Engineer: The target is bacterial ferrous iron transport protein A: MSHPAEPIHRDAISPDRVPRAREDHVAEAPVSLASLEVGATARVVSVDAEGPAGRRLQDLGFVPGTLVEVRRRAPLGDPVEFELRGTHLCLRRGEAARIRVRRA

The starting nanobody is: QVQLQESGGGLVQAGGSLRLSCAASGTISNIFWRGWYRQAPGKEREFVATIESSGVTIYADSVKGRFTISRDNAKNTVYLQMNSLKPEDTAVYYCAVVRRTRPRSPYWGQGTQVTVSS

Computed backbone of the complex, before any changes:
């Protein structure tokens, strides 16, 4: 006697096992935060900036695992407003380009 | 269907250099990034380098300072210059292109073998 199986929820990647599909690895390749469109969400992988510039970005909260959302762009496309940990802050495109993220 | 074709692989001694190329057979619209992945025997395919449509580049930590990704948009081609090659760089290298719009599944090349002998 059969019964309908409920479809697997998209948000339920089956963690019973290794959760990664091979294609998801490539689709989740690191990209610069500067390249994401308004409304995109991503998690920080690292900051590619030496010295005080990198330390400043990390002090602002751009550390591995932090969830970031692209909120809006100024009319000329720079600066860009981001949200992380409930805080809104603006970065110039050059600063955001130093932040490596994976889309969420 | 656009196809990607890698070339430039081969056998090289440690410390040597190779330049990989990846040419697309046609136009891919709304490219987000182009890049290179590699897969060594018995291992998962891993990220090597990307160049975004904006020109921004990102490298895996294991290749920073040794590898350089570049592009020629007029030729629909992306390159990977590999210097100071090490035996651990031995792998099949795959070109990938990902679009900004869905589906975001990558276009893949067929792969080109790079073998670095000690």
């Amino acid at each position: 006697m059969s019964h309908p199986a409920e479809p697997i929820h998209r948000d339920a990647i089956s963690p019973d096992r290794v959760p990664r599909a091979r294609e998801d690895h490539v689709a989740e390749a690191p990209v610069s935060l500067a390249s994401l469109e308004v409304g995109a969400t991503a998690r920080v992988v690292s900051v590619d900036a030496e010295g005080p510039a990198g330390r400043r970005l990390q002090d602002l909260g751009f550390v591995p695992g932090t969830l970031v959302e692209v909120r809006r762009r100024a009319p000329l496309g720079d600066p860009v407003e981001f949200e992380l940990r409930g805080t809104h802050l603006c970065l110039r495109r050059g600063e955001a380009a130093r932040i490596r993220v994976r889309r969420a | 269907q656009v196809q990607l074709q890698e070339s430039g692989g081969g056998l090289v001694q440690a410390g040597g250099s190779l330049r990989l190329s990846c040419a697309a057979s046609g136009t891919i619209s709304n490219i987000f990034w182009r890049g290179w992945y590699r897969q060594a025997p018995g291992k998962e395919r891993e990220f090597v380098a990307t160049i975004e449509s904006s020109g921004v580049t990102i490298y895996a930590d294991s290749v920073k300072g040794r590898f350089t990704i570049s592009r020629d948009n007029a030729k629909n081609t992306v390159y990977l210059q590999m210097n100071s090659l090490k035996p651990e760089d031995t792998a099949v290298y795959y070109c990938a292109v990902v679009r900004r719009t869905r589906p975001r599944s990558p276009y893949w090349g067929q792969g080109t073998q790079v073998t670095v002998s000690s």

Analyst: All structures and binding outcomes here are computed predictions, not measurements.

Engineer: Numbering sequentially along each chain, what does E52T in the binder's CDR2 do?

Analyst: The starting design has no reliable pose, so Glu52 has no assignable contacts. The edit is predicted to be damaging. The mutant cannot be placed either, leaving the cause unclear.

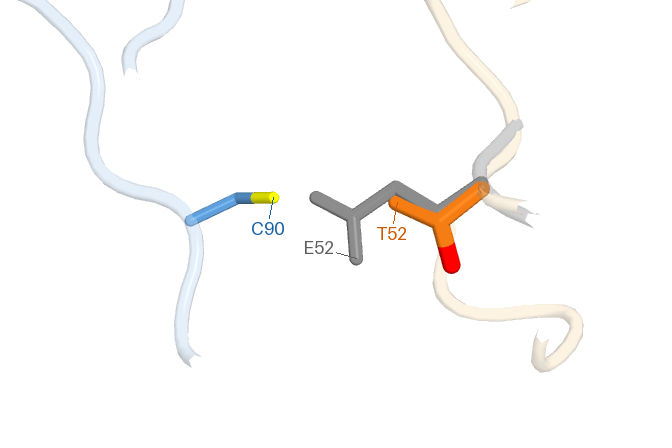
E52T near target Cys90, with the old side chain gray, the new one orange and target residues blue. Each close-up shows one of several predicted models, with close polar atoms joined by dashes; the text follows the consensus of the predictions, so the two can differ.

Engineer: What about A96L in CDR3?

Analyst: Ala96's contacts are likewise unknown. Predicted binding is weaker, with no dependable structure to explain why.

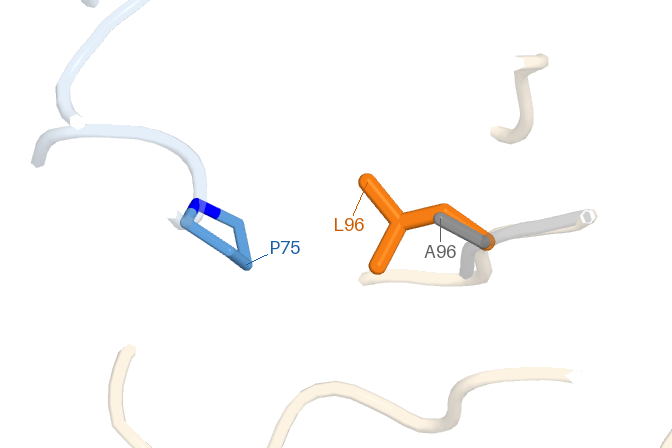
A96L beside target Pro75.

Engineer: And S54G with V56P, in CDR2?

Analyst: Neither original residue has known partners. The pair is predicted to be damaging, and the pose stays uncertain. Both edits alter backbone flexibility, but their effects cannot be separated.

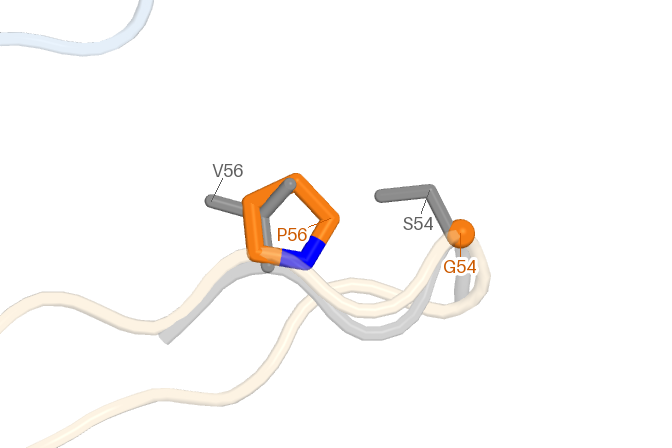
S54G and V56P, with no target residue close enough to draw.

Engineer: What happens with S105P in CDR3?

Analyst: Ser105 cannot be located relative to the target. Predicted binding is stronger, and this mutant becomes the parent. A credible pose emerges, although Pro105 makes no lasting target contact. Proline restricts the backbone, so it may steady a useful loop shape.

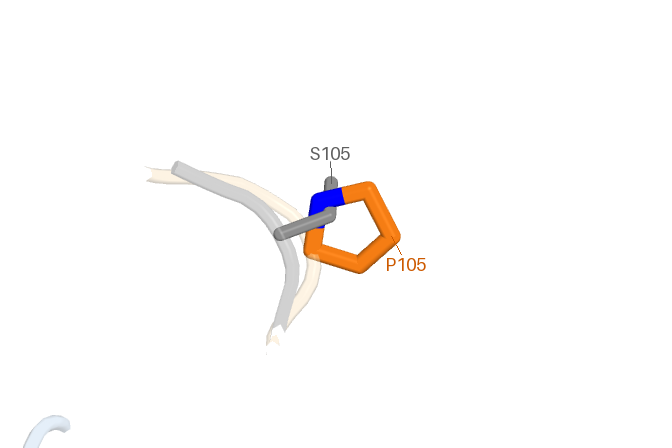
S105P, with no target residue in drawing range.

Engineer: Suppose I58F in CDR2 comes with the reversal P105S?

Analyst: Ile58 rests against target Pro30, Val31 and Arg100, while Pro105 has no steady partner. The combination is predicted to be severely damaging, and the pose becomes uncertain again. Losing proline probably contributes, and phenylalanine may crowd the patch.

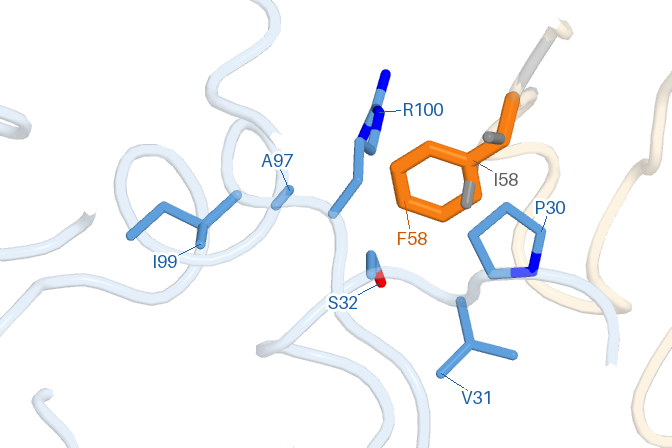
I58F among target Pro30, Val31, Ile99 and Arg100.

Engineer: How about F32R in CDR1 with V56H?

Analyst: Binder Phe32 lies against target Val31 and Ser35, and Val56 grazes target Ser32, Ala97 and Arg100. Predicted binding is much weaker, with no trustworthy pose. A charge may suit the nonpolar Val31 surface poorly, though either edit could be responsible.

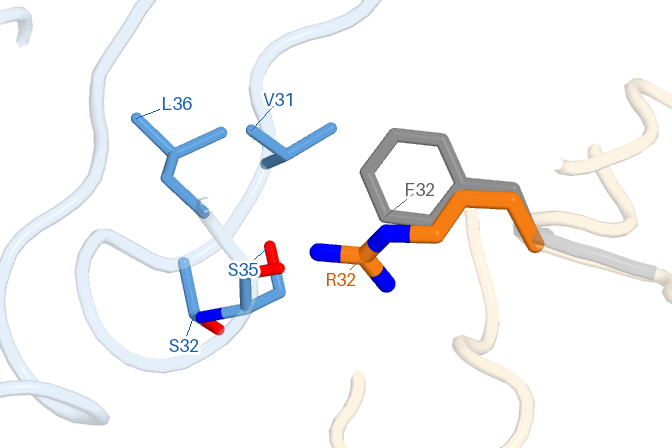
F32R with target Val31, Ser32, Ser35 and Leu36.

Engineer: What does I58T do alone?

Analyst: Ile58 covers target Pro30, Val31 and Arg100. Replacing it is predicted to be damaging, and placement becomes unreliable. Threonine keeps the branching but is smaller and polar, suggesting that this patch prefers hydrophobic bulk.

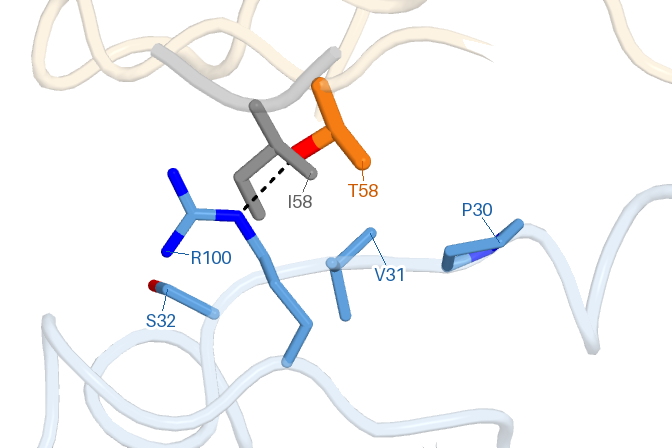
I58T with target Pro30, Val31, Ser32 and Arg100.

Engineer: And F32Y together with I58V?

Analyst: Phe32 meets target Val31 and Ser35; Ile58 meets target Pro30, Val31 and Arg100. This mutant has far weaker predicted binding and no settled pose. Tyrosine adds a hydroxyl and valine removes a carbon, and either might upset the fit around Val31.

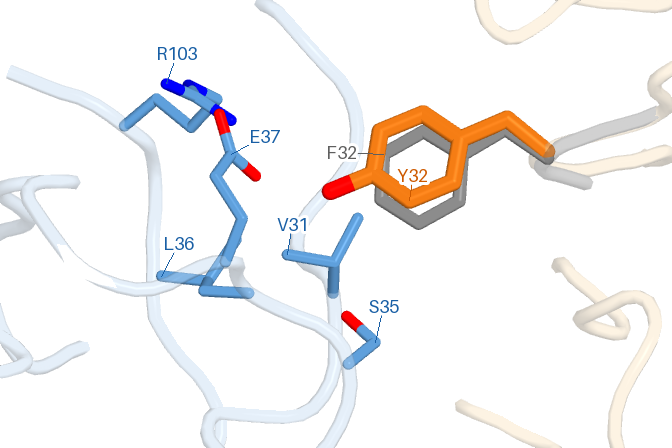
F32Y near target Val31, Ser35, Leu36 and Glu37.

Engineer: What if F32Y is paired with V56M?

Analyst: That changes the ring on target Val31 and Ser35, and the light contact with target Ser32, Ala97 and Arg100. It is predicted to be damaging, though less so than the previous pair. The pose is unresolved. Tyrosine is common to both mutants, but neither isolates it.

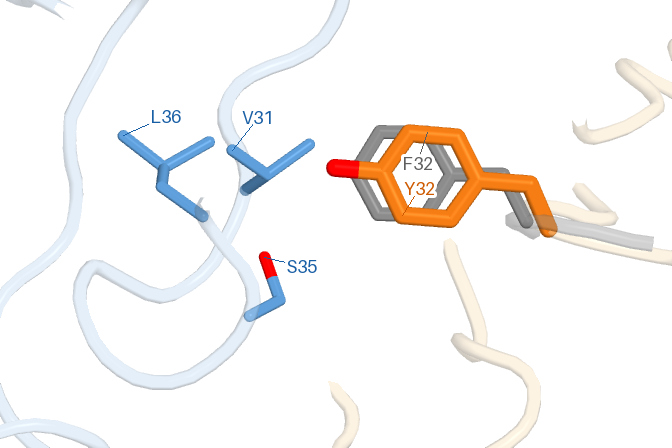
F32Y beside target Val31, Ser35 and Leu36.

Engineer: How does P106L in CDR3 fare?

Analyst: Pro106 has no consistent target contact. Predicted binding is much weaker with leucine, and the binder loses its defined position. Contacts don't explain this; the loop may need proline's rigidity in this parent.

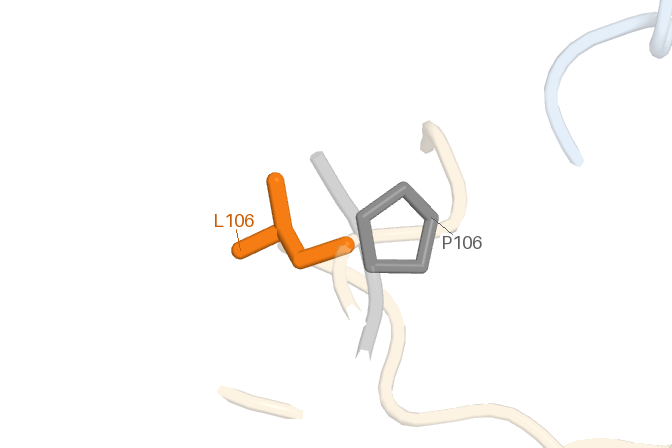
P106L, with no target residue near enough to show.

Engineer: And F32L by itself?

Analyst: Phe32 sits on target Val31 and Ser35. The edit is predicted to be highly damaging, leaving no reliable pose. Leucine is also hydrophobic, so the ring's flat shape or size probably matters.

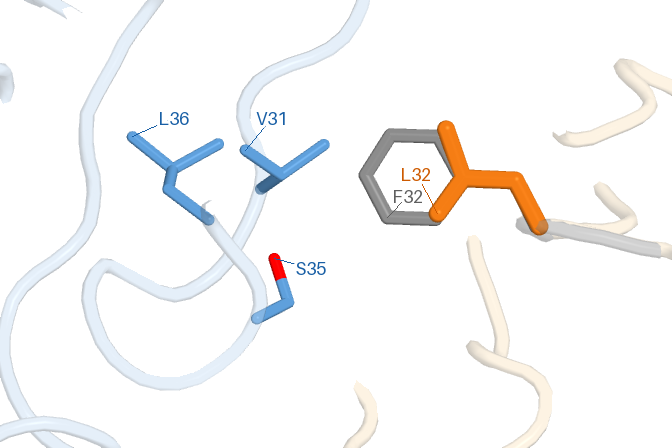
F32L with target Val31, Ser35 and Leu36.

Engineer: What about F32V, V56G and I58V together?

Analyst: Between them, the original residues touch target Pro30, Val31, Ser32, Ser35, Ala97 and Arg100. Predicted binding is far weaker, and the mutant cannot be placed confidently. All three side chains shrink, plausibly removing too much packing surface.

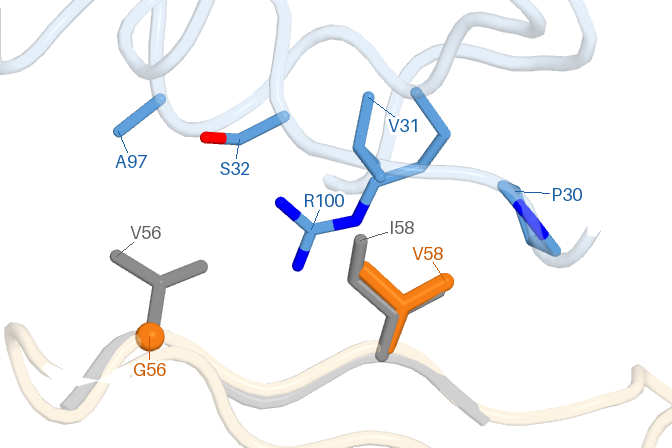
I58V and V56G near target Pro30, Val31, Ser32, Ala97 and Arg100.

Engineer: What does R99L in CDR3 do?

Analyst: Binder Arg99 has no stable partner on the target. The edit is predicted to be advantageous and joins S105P in the parent. Leu99 has no such partner either, so the benefit may be indirect, through loop shape or reduced positive charge.

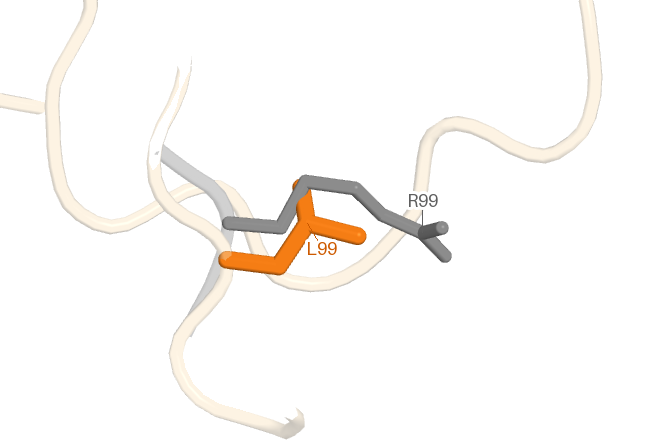
R99L, with no target residue close enough to appear.

Engineer: On that parent, how do V56I, I58T and P106L fare?

Analyst: Val56 brushes target Ser32, Ile58 contacts target Pro30, Val31 and Arg100, and Pro106 has no steady contact. Together the edits are predicted to be severely damaging.

The pose shifts. Ile56 meets target Ser32 and Leu106 meets target Glu23. Thr58 keeps Pro30 and Arg100 but loses Val31, and both it and the binder's Thr57 backbone hydrogen-bond to target Arg100. Elsewhere, binder Tyr37 leaves target Ala29, binder Glu52 loses its packing and hydrogen bond with target Ser32, and binder Arg104 approaches target Arg103. The lost contacts and charge repulsion likely outweigh the gains.

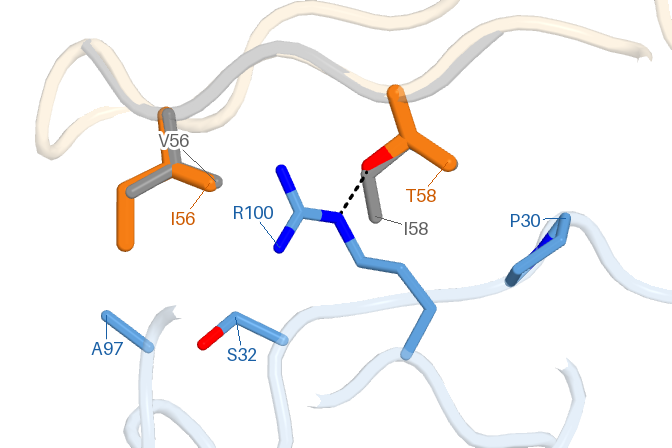
I58T and V56I with target Pro30, Ser32, Ala97 and Arg100.

Engineer: What about F32L with T50I and E52T in CDR2?

Analyst: Phe32 contacts target Val31 and Ser35, and Thr50 skims target Ala29 and Pro30. Glu52 lies against target Ser32, hydrogen-bonding to its backbone and side chain. Predicted binding is much weaker, without a dependable pose. F32L could suffice, given its earlier result, and threonine may be too short to replace glutamate's bonds.

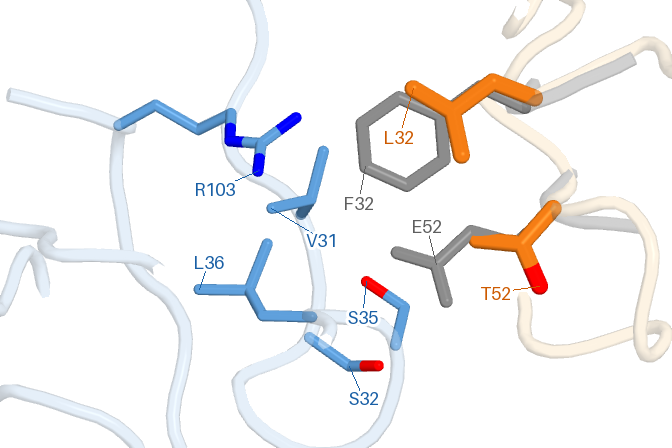
F32L and E52T near target Val31, Ser32 and Ser35.

Engineer: And V56I with R102S in CDR3?

Analyst: Val56 only just reaches target Ser32, and Arg102 holds no target residue steadily. The pair is predicted to be very damaging. The pose becomes uncertain, and such sparse contacts offer no explanation.

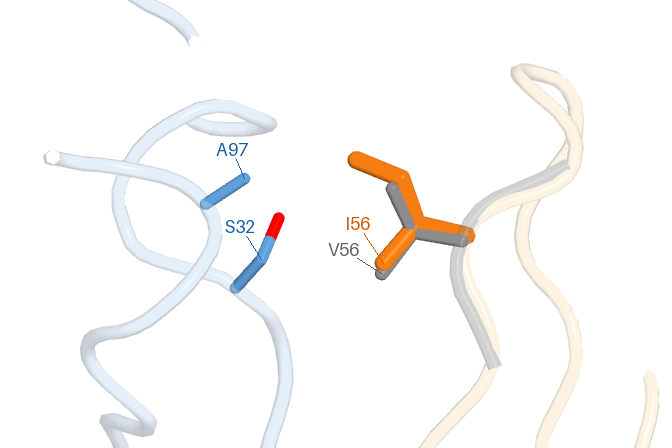
V56I beside target Ser32 and Ala97.

Engineer: Suppose V98A, R102S and P106L are combined in CDR3?

Analyst: None of the original residues touches the target consistently. Predicted binding is stronger, so all three edits enter the parent. The new residues also lack steady contacts, but the pose moves, suggesting a rearranged loop. No single edit can take credit. P106L alone is predicted to be highly damaging in an earlier parent, so its surroundings appear to matter.

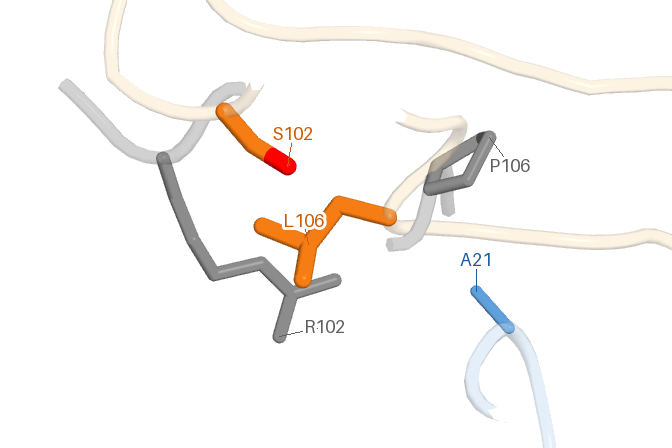
P106L and R102S with target Ala21.

Engineer: What do V56S and the CDR3 edit R104I do?

Analyst: Val56 lightly touches target Ser32, Ala97 and Arg100. Arg104 now hydrogen-bonds to target Val26's backbone and leans on target Glu28. Predicted binding is far weaker, with no clear pose. Isoleucine's side chain cannot donate hydrogen bonds or complement an acidic neighbor, which may explain this, although V56S could contribute.

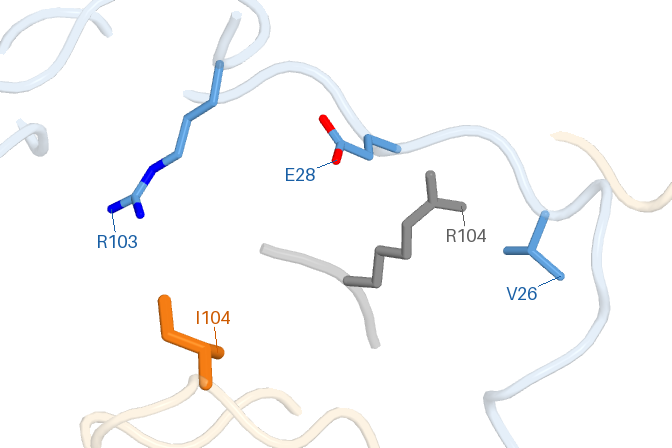
R104I near target Val26, Glu28 and Arg103.

Engineer: How about F32H with V56I?

Analyst: Phe32 rests on target Val31 and Ser35, while Val56 grazes target Ser32, Ala97 and Arg100. The pair is predicted to be advantageous and is kept. In a shifted pose, His32 retains both contacts and adds a hydrogen bond to Ser35, while Ile56 settles against target Ser32 and Ala97. Histidine offers a flat ring with polar nitrogens, and isoleucine adds reach. Either or both may help, though earlier combinations containing V56I have much weaker predicted binding than their parents.

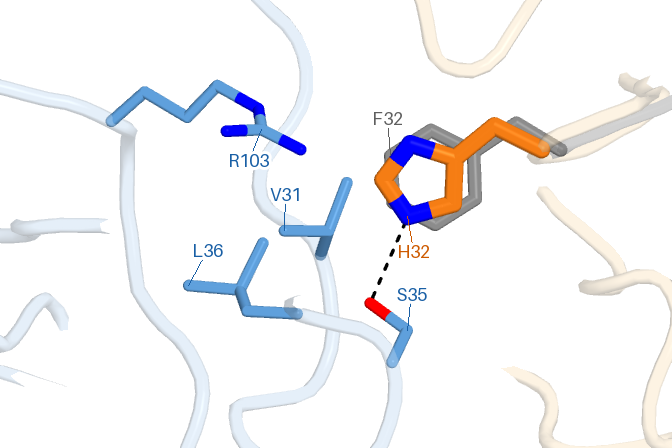
F32H with target Val31, Ser35, Leu36 and Arg103.

Engineer: Which design is best overall?

Analyst: The one carrying F32H, V56I, V98A, R99L, R102S, S105P and P106L. Its interface is confidently modelled, and predicted binding is much stronger than at the start. Its sequence is: QVQLQESGGGLVQAGGSLRLSCAASGTISNIHWRGWYRQAPGKEREFVATIESSGITIYADSVKGRFTISRDNAKNTVYLQMNSLKPEDTAVYYCAVALRTSPRPLYWGQGTQVTVSS

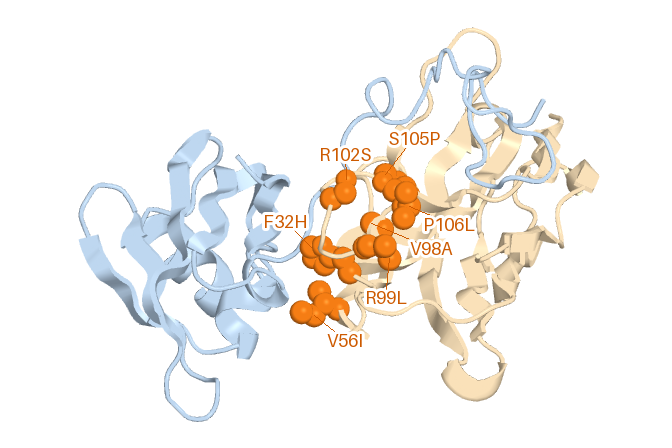
The final complex, with the target pale blue, the binder pale orange and side chains differing from the start as orange spheres.

Engineer: What does this target want from a binder?

Analyst: The predictions favor packing and hydrogen bonds along the target's loop from Glu23 to Ser32 and at nearby helical Ser35. At binder position 32, they favor a flat ring against target Val31, with histidine also bonding to Ser35. In CDR2, they favor hydrophobic Ile58 on target Pro30, Val31 and Arg100, Ile56 on target Ser32 and Ala97, and Glu52 as a hydrogen-bond acceptor for Ser32.

In the final model, the binder's aromatic Trp33, Tyr37, Phe47 and Trp108 cover target Val26, Ala29 and Pro30, though no edit tests them. Exposed target backbone takes hydrogen bonds at Ala27 and Ala29 from binder Tyr37, at Ser35 from binder Arg100, and at Glu23 from binder Arg104.

The predictions disfavor leucine at binder position 32, threonine at 58 and, less certainly, shortening Glu52 or replacing Arg104. They favor Pro105 and Leu99 despite their lack of steady contacts, and suggest judging CDR3 edits in the context of the whole loop.